# Substitutions in a minibinder against a beta-barrel assembly-enhancing protease

The target is the beta-barrel assembly-enhancing protease from Methanocorpusculum.

Target sequence: MNNDKDLFRQGLVLFAARDFSGAAGYFTDALRENSENVNYYYYRGVCYQETGAANEAISDYTKALSRRPAAYPIRYNRADLFLQSGDLEKAREDFEEILRAAGKEDPHWSALAYLGRGLIRLEEGEVEGAIIDLTTAEDLARLDGDKLLLARIGDELERSGF

Starting binder sequence: SPDEENDQRVFKALREALAAFKERYEEIMKIEDPGERKAALDALLADVFETLKQGLLAVKNLNAPEFIEISFKFWKYGKLIAEQ

This is the structural model for those sequences.
């Protein structure tokens, strides 16, 4: 007598062990029992992302967002995958929605979104807008106390000649 | 409800643990010996995922929105550590 909660928890054990392929199998079984749980789609999407199955990850994040459109952390993961695949317009749309939803109240996600949009603007040759986004991301990462992210943004600014 | 009170205690503990992990990361990055630094980063990464596992298994409402937000932060931070 398996229920979706037991299957999901077994998947979480494998997820914590970084066995993402195994975890995805359990999350798939949980979804067969309950196709409405946003968290099951989210976690399987993360497993797909970690294993390089980008299209499957985007599909799961999209299903999660159709049920919880304001879940900006899920939208960030989808934006990041769109950016990595070169779909700059879809990535921009998701990053900009994160900025509208997160605002200054959550500097962690806002910093990541400004970084993402800044990178898109660099690809598009919009240098002035990119620098504004990257320096805004830098300020937010400093506010968040995230030294790792701050260093990454600084590297991007130096590559851009700033 | 007792389940909501349980879950809020777990989420608070996870947020506090994440803050402590960020502080520990900063100390590790001061280590000059690359082998010692790598070993410490590996230990930190393991602790991040073990703490997330223990917290998520203690949550009663597996559909709670806080579930996604805190686990996302843990996962993204663990990923950044692993990329070092």
């Amino acid at each position: 007598m398996n229920n979706d909660k037991d299957l999901f928890r077994q998947g979480l054990v494998l997820f914590a062990a970084r066995d993402f392929s195994g975890a995805a199998g359990y999350f798939t079984d949980a979804l067969r029992e309950n196709s409405e749980n946003v968290n099951y789609y989210y976690y399987r999407g993360v497993c797909y992302q970690e294993t390089g199955a980008a299209n499957e990850a985007i599909s799961d994040y999209t299903k999660a967002l159709s049920r919880r459109p304001a879940a900006y952390p899920i939208r960030y993961n989808r934006a990041d995958l769109f950016l990595q695949s070169g779909d700059l317009e879809k990535a921009r749309e998701d990053f900009e929605e994160i900025l509208r939803a997160a605002g200054k109240e959550d500097p962690h996600w806002s910093a990541l979104a400004y970084l993402g949009r800044g990178l898109i603007r660099l690809e598009e040759g919009e240098v002035e807008g990119a620098i504004i986004d990257l320096t805004t991301a830098e300020d937010l990462a400093r506010l968040d106390g995230d030294k790792l992210l701050l260093a990454r943004i600084g590297d991007e600014l130096e590559r851009s000649g700033f | 409800s007792p389940d909501e009170e349980n879950d809020q205690r777990v989420f608070k503990a996870l947020r506090e643990a994440l803050a402590a992990f960020k502080e520990r990361y900063e100390e590790i990055m001061k280590i000059e010996d690359p082998g010692e630094r790598k070993a410490a980063l590996d230990a930190l990464l393991a602790d991040v995922f073990e703490t997330l596992k223990q917290g998520l298994l203690a949550v009663k409402n597996l559909n709670a929105p806080e579930f996604i937000e805190i686990s996302f932060k843990f996962w993204k931070y663990g990923k950044l550590i692993a990329e070092q």

All structures and outcomes described here come from a predictive model rather than from measurement, so real binding may differ.

## Lys76 to Met

Changing binder Lys76 to Met, in helix 3, leaves predicted binding about the same. Lysine lies against target Tyr76, while the uncharged methionine meets target Leu112 and Arg152, perhaps trading one modest contact surface for another. The starting design remains the baseline for comparison.

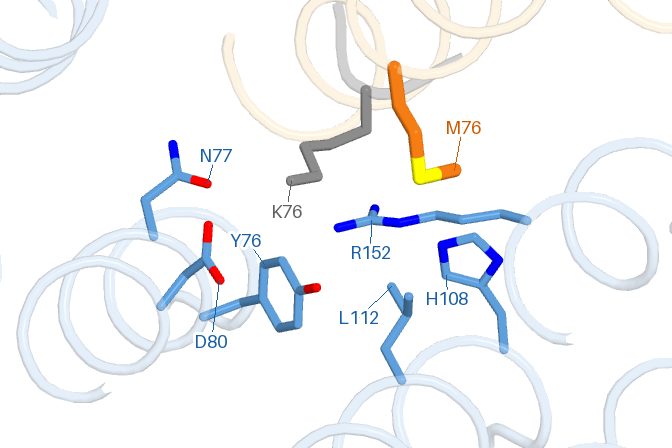
Binder Lys76 to Met, with the old side chain gray, the new one orange, and target residues including Tyr76, Leu112 and Arg152 blue. Dashes in these pictures mark polar contacts in a single prediction; only those that persist from model to model count as bonds in the text.

## Asn63 to Leu and Trp75 to Tyr

With Asn63 to Leu in the loop before helix 3 and Trp75 to Tyr within that helix, the design is expected to be a far weaker binder. Leucine touches target Phe8, Asn37 and Asn39, but the backbone hydrogen bond to target Arg68 disappears. Tyrosine keeps tryptophan's contacts with target Phe15 and Val46 and its hydrogen bond to Glu50, yet no longer reaches target Gln49 or Asn77.

A greasy side chain beside polar amides could be costly, as could the smaller ring, and this design cannot separate the two. Neither substitution is kept.

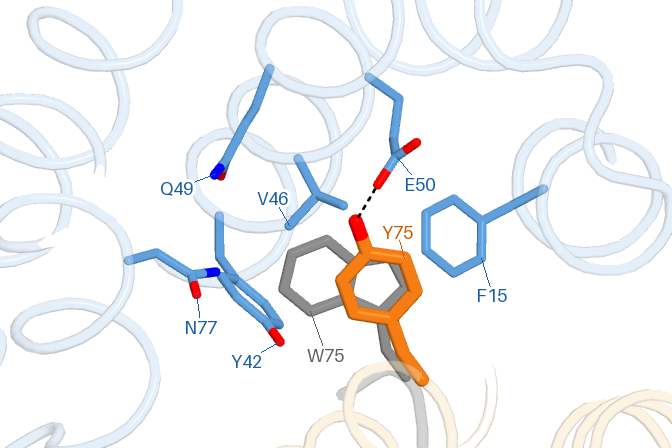
Binder Trp75 to Tyr, near target Phe15, Val46, Gln49, Glu50 and Asn77.

## Tyr25 to Ser and Leu56 to Arg

Combining Tyr25 to Ser in helix 1 with Leu56 to Arg in helix 2 gives a much poorer predicted binder. In the baseline, Tyr25 rests on target Leu148, and Leu56 on target Leu12 and Tyr43. The new design cannot be placed reliably on the target, so its contacts are unknown. Serine removes an aromatic surface and arginine brings charge to a hydrophobic patch, so either might be responsible. The baseline stands.

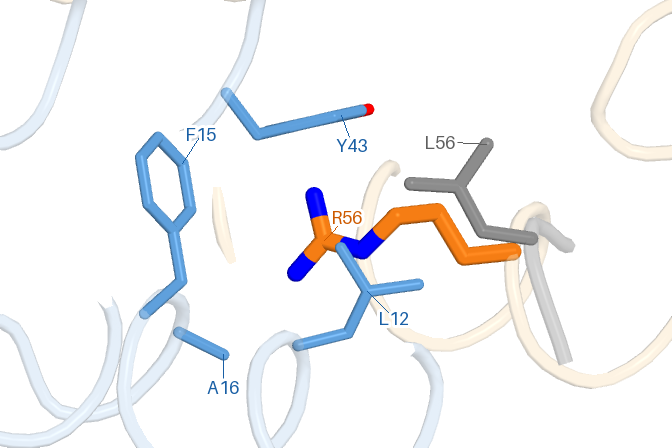
Binder Leu56 to Arg, with target Leu12, Phe15, Ala16 and Tyr43.

## Leu45 to Glu and Leu57 to Tyr

Two helix 2 substitutions, Leu45 to Glu and Leu57 to Tyr, are expected to make a weaker binder. Leu45 only grazes target Arg18, whereas glutamate forms a salt bridge with it. At binder position 57, leucine lies against target Arg9, but tyrosine meets target Val13 instead, and binder Val59 loses its backbone hydrogen bond to Arg9. The losses around Arg9 may outweigh the new salt bridge, though neither substitution is tested alone. Both are dropped.

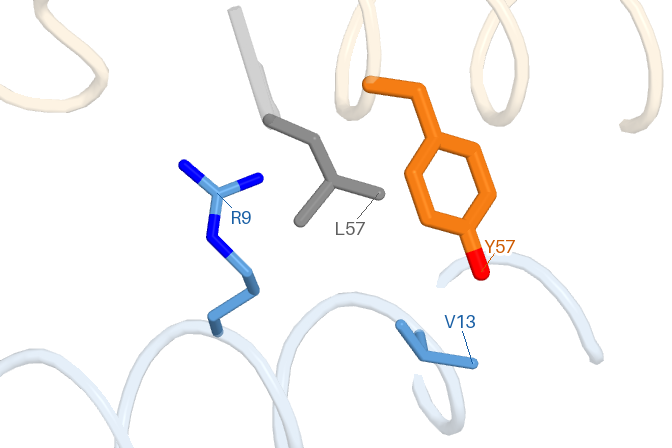
Binder Leu57 to Tyr, beside target Arg9 and Val13.

## Phe49 to Gln

The helix 2 substitution Phe49 to Gln yields a better predicted binder. Phenylalanine contacts target Phe15, Ala16 and Arg18. Glutamine gives up Phe15, lies along Ala16, Ala17 and Arg18, and hydrogen-bonds to the backbone of Ala17. Nearby, binder Leu52 gains contact with target Ala16, and binder Leu56 gains a backbone hydrogen bond to target Arg9.

A target helix ends here, and helix ends often leave backbone groups free to pair with an amide, which may explain the preference. This design becomes the baseline.

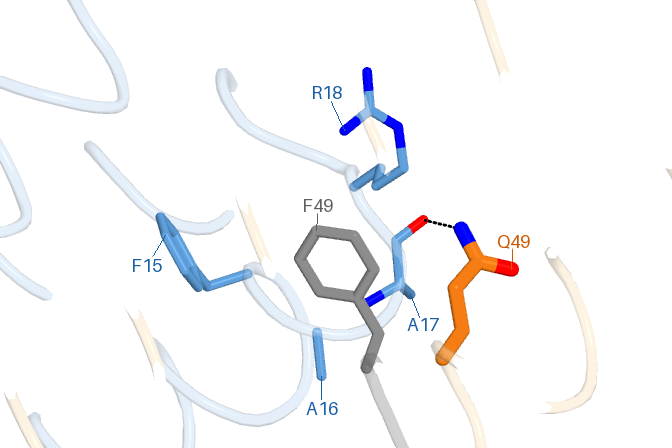
Binder Phe49 to Gln, alongside target Phe15, Ala16, Ala17 and Arg18.

## Phe72 to Trp

With Phe72 to Trp in helix 3, the design is expected to be a stronger binder. Phenylalanine sits among target Pro73, Tyr76 and Trp109. Tryptophan retains these neighbours, extends to target Leu112 and hydrogen-bonds to target Asn77. Its larger ring system probably fills the site more fully, while offering an NH donor that phenylalanine lacks. Trp72 joins Gln49 in the baseline.

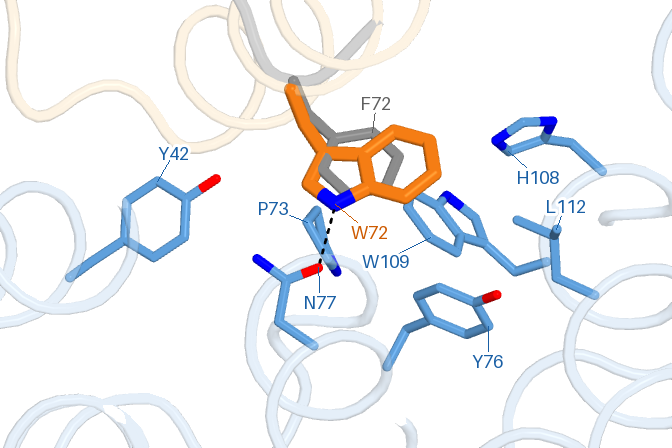
Binder Phe72 to Trp, among target Pro73, Tyr76, Asn77, Trp109 and Leu112.

## Asn63 to Asp

Predicted binding is essentially unchanged by Asn63 to Asp in the binder's loop. Aspartate preserves the hydrogen bonding to target Asn39 and adds a bond to target Asn37, but the backbone bond to target Arg68 is lost. A polar side chain of similar shape appears to serve about equally well. The baseline keeps Asn63.

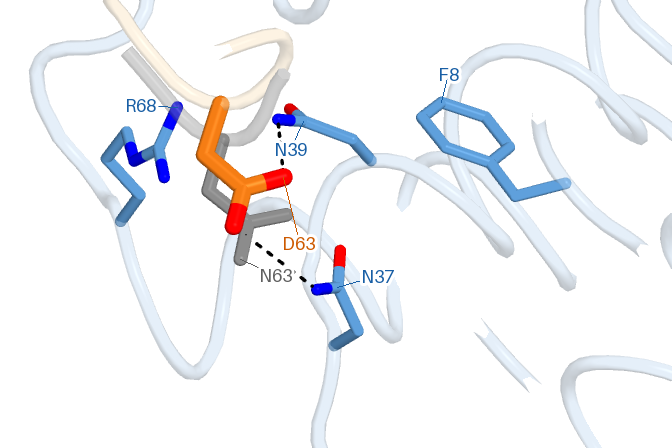
Binder Asn63 to Asp, with target Phe8, Asn37, Asn39 and Arg68.

## Lys60 to Arg

Lys60 to Arg, in the same loop, makes neither a better nor a poorer predicted binder. Both residues are positively charged and neither holds a lasting contact with the target, so there is probably little to gain or lose. Lys60 stays.

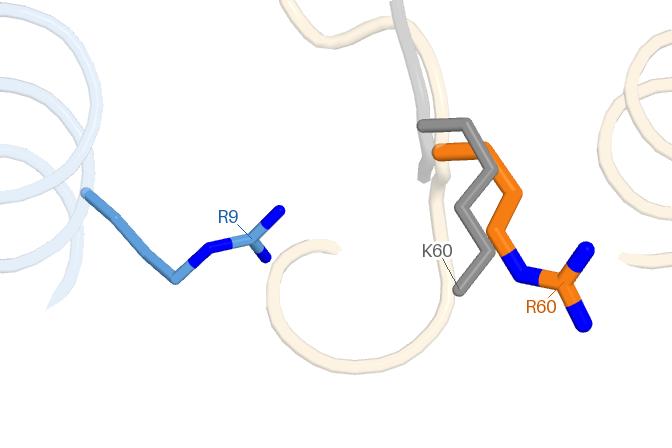
Binder Lys60 to Arg, shown with target Arg9.

## Glu26 to Tyr

The design carrying Glu26 to Tyr in helix 1 is expected to bind about as well as the baseline. Glutamate forms a salt bridge with target Lys147, whereas tyrosine finds no consistent partner. Binder Glu23 takes up a salt bridge with that lysine, which may compensate. The substitution is not kept.

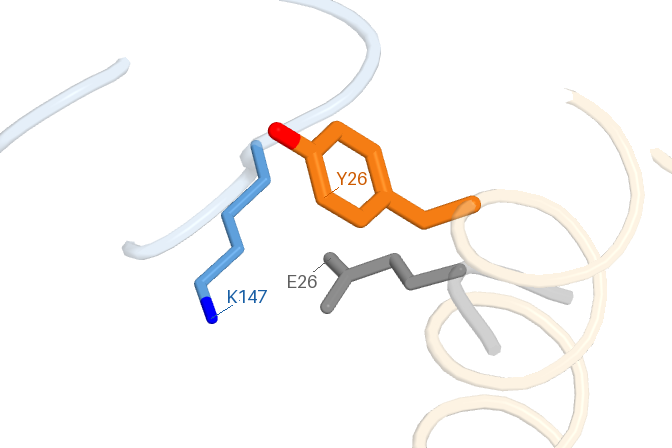
Binder Glu26 to Tyr, shown with target Lys147.

## Leu56 to Phe and Trp72 to Asn

Together, Leu56 to Phe and Trp72 to Asn produce a poorer predicted binder. Phenylalanine keeps target Leu12 and exchanges target Val13 for Phe15, Ala16 and Tyr43. Asparagine still touches target Pro73 and hydrogen-bonds to target Tyr42, but loses tryptophan's contacts with target Tyr76, Trp109 and Leu112 and its bond to Asn77. Removing so much aromatic packing is a plausible cause, although Phe56 could contribute. The baseline is unchanged.

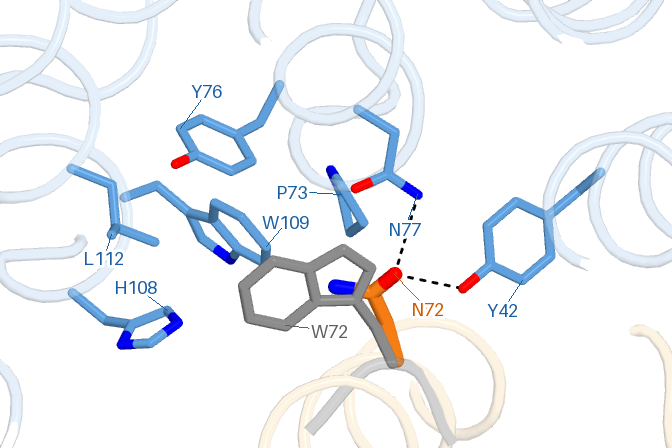
Binder Trp72 to Asn, among target Tyr42, Pro73, Tyr76, Asn77, Trp109 and Leu112.

## Leu80 to Met

Changing Leu80 to Met, late in helix 3, gives a comparable predicted binder. Leucine rests against target Leu148, while methionine only brushes it. This suggests that little depends on close packing from this position. Leu80 is retained.

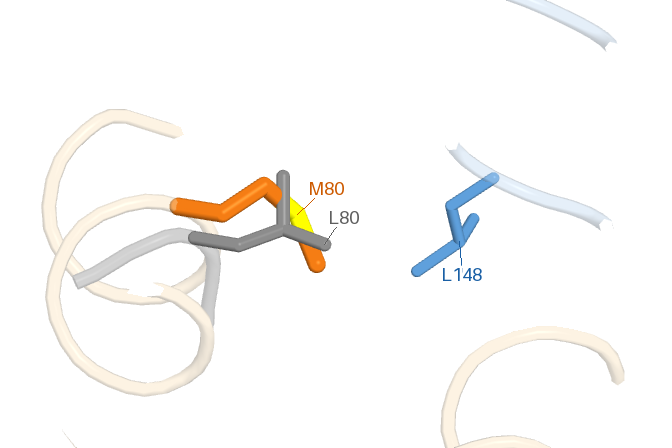
Binder Leu80 to Met, near target Leu148.

## Lys73 to Arg

Expected binding holds steady with binder Lys73 to Arg in helix 3. Both long, positively charged side chains lie against target His108, and arginine's extra hydrogen-bond donors find no new partner on the target. The baseline keeps lysine.

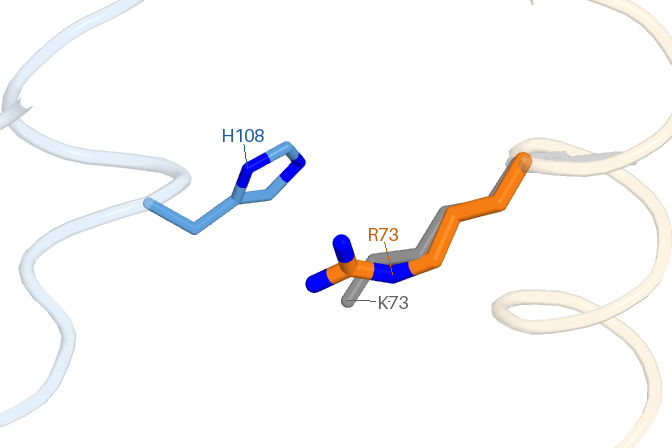
Binder Lys73 to Arg, beside target His108.

## Ala82 to Tyr

Ala82 to Tyr, near the end of helix 3, leaves the design level with the baseline as a predicted binder. Alanine scarcely reaches target Arg18, whereas the tyrosine ring settles against it. However, binder Gln49 loses its hydrogen bond to the backbone of target Ala17, so gain and loss may cancel. Ala82 stays.

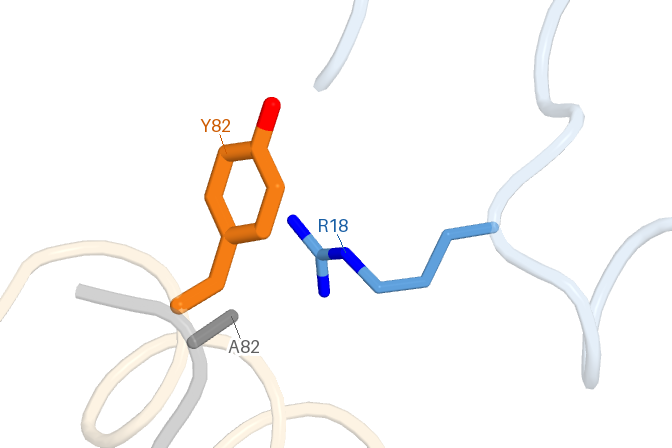
Binder Ala82 to Tyr, next to target Arg18.

## Leu56 to Val and Ile68 to Met

Pairing Leu56 to Val in helix 2 with Ile68 to Met in helix 3 is expected to give a stronger binder. Valine keeps the backbone hydrogen bond to target Arg9 and the contact with Leu12, but lets go of target Val13. Isoleucine touches only target Tyr42, while methionine also reaches target Pro73 and Ile74.

The longer, flexible methionine may fit this hydrophobic surface better, but the gain can be assigned only to the pair. Both substitutions enter the baseline.

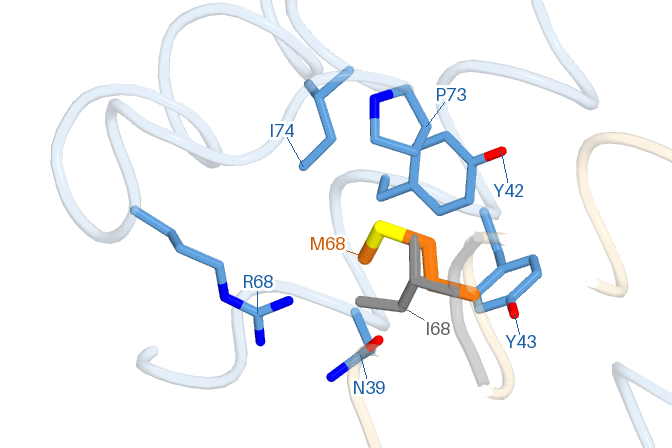
Binder Ile68 to Met, with target residues including Tyr42, Pro73 and Ile74.

## Asn63 to Gly and Trp75 to Tyr

With Asn63 to Gly and Trp75 to Tyr, predicted binding stays about the same. Glycine loses the side-chain hydrogen bonds to target Asn37 and Asn39 but keeps the backbone bond to Asn39. Tyrosine holds target Phe15, Phe20, Val46 and the hydrogen bond to Glu50, while losing target Gln49 and Asn77.

Since tyrosine is tolerated here, leucine at binder position 63 becomes the likelier cause of the earlier large drop with Trp75 to Tyr. The baselines differ, however, so this remains an inference. Neither substitution is carried forward.

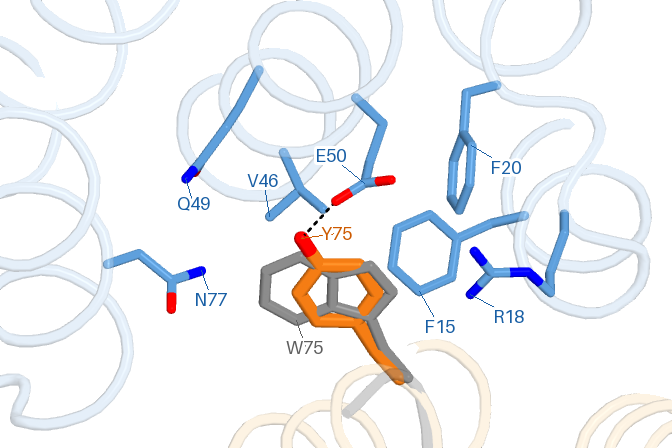
Binder Trp75 to Tyr, near target Phe15, Phe20, Val46, Gln49, Glu50 and Asn77.

## Met68 to Leu

Met68 to Leu is expected to make a binder of similar strength. Leucine keeps methionine's contacts with target Tyr42 and Pro73 but misses Ile74, suggesting that reaching Ile74 is not essential. Unlike isoleucine, neither side chain branches at its first carbon, which may help both fit here. Met68 remains in the baseline.

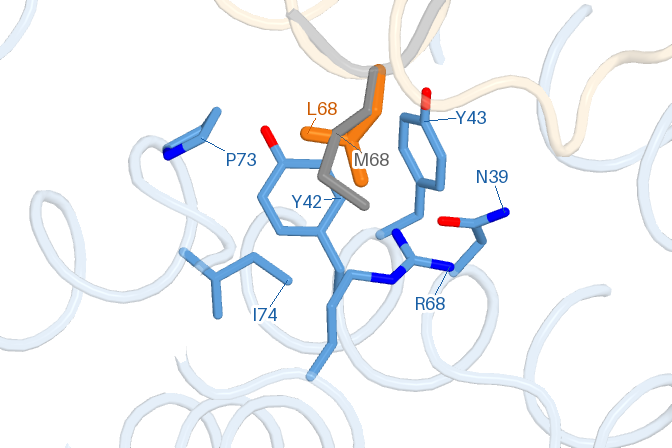
Binder Met68 to Leu, with target residues including Tyr42, Pro73 and Ile74.

## Trp72 to Leu

Substituting Trp72 to Leu gives a poorer predicted binder. Leucine still meets target Pro73 and Trp109, but loses target Tyr76 and Leu112 and cannot supply the hydrogen bond to Asn77. Binder Met68 also slips away from target Pro73. As with phenylalanine, hydrophobicity alone seems unable to match tryptophan's size and hydrogen bonding. Trp72 is retained.

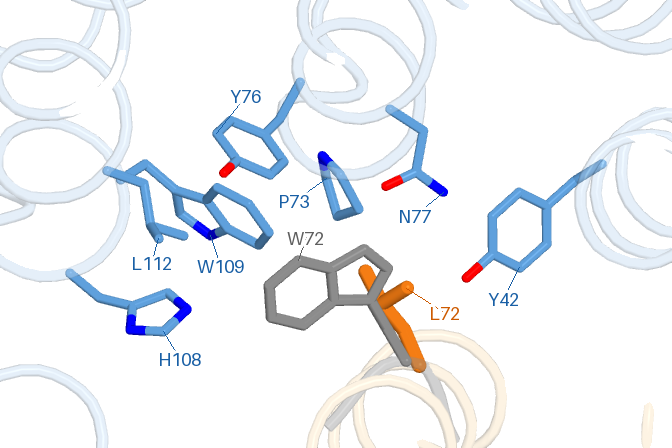
Binder Trp72 to Leu, among target Pro73, Tyr76, Asn77, Trp109 and Leu112.

## Phe49 to Gln, Leu56 to Val, Ile68 to Met and Phe72 to Trp together

The best design overall carries these four substitutions. It is expected to be a far stronger binder than the start, and its interface is predicted with confidence.

Final binder sequence: SPDEENDQRVFKALREALAAFKERYEEIMKIEDPGERKAALDALLADVQETLKQGVLAVKNLNAPEFMEISWKFWKYGKLIAEQ

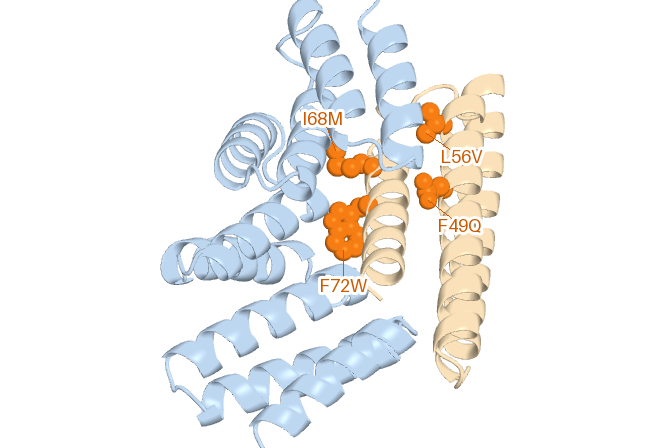
The whole final complex, with the target pale blue, the binder pale orange, and side chains that differ from the start as orange spheres.

## What this target wants from a binder

The predictions favor an interface carried largely by helix 3. Binder position 72 does best with tryptophan, which covers target Pro73, Tyr76, Trp109 and Leu112 while hydrogen-bonding to Asn77. Position 68 suits methionine or leucine against target Tyr42 and Pro73. Position 75 accommodates an aromatic residue that hydrogen-bonds to target Glu50, with tryptophan better supported than tyrosine. Binder Ser71 and Lys79 add polar links to target Tyr43 and Glu50, respectively, though neither is varied here.

On helix 2, the predictions favor glutamine at position 49, bonded to the backbone of target Ala17, and a compact hydrophobic residue at 56, with valine supported in combination with Met68. They also favor preserving the backbone hydrogen bonds to target Arg9, and accept asparagine, aspartate or, alongside Tyr75, glycine at loop position 63.

The predictions argue against shrinking Trp72, and against the pairs Tyr25 to Ser with Leu56 to Arg, Asn63 to Leu with Trp75 to Tyr, and Leu45 to Glu with Leu57 to Tyr. The substitutions tried at binder positions 26, 60, 73, 76, 80 and 82 make little predicted difference.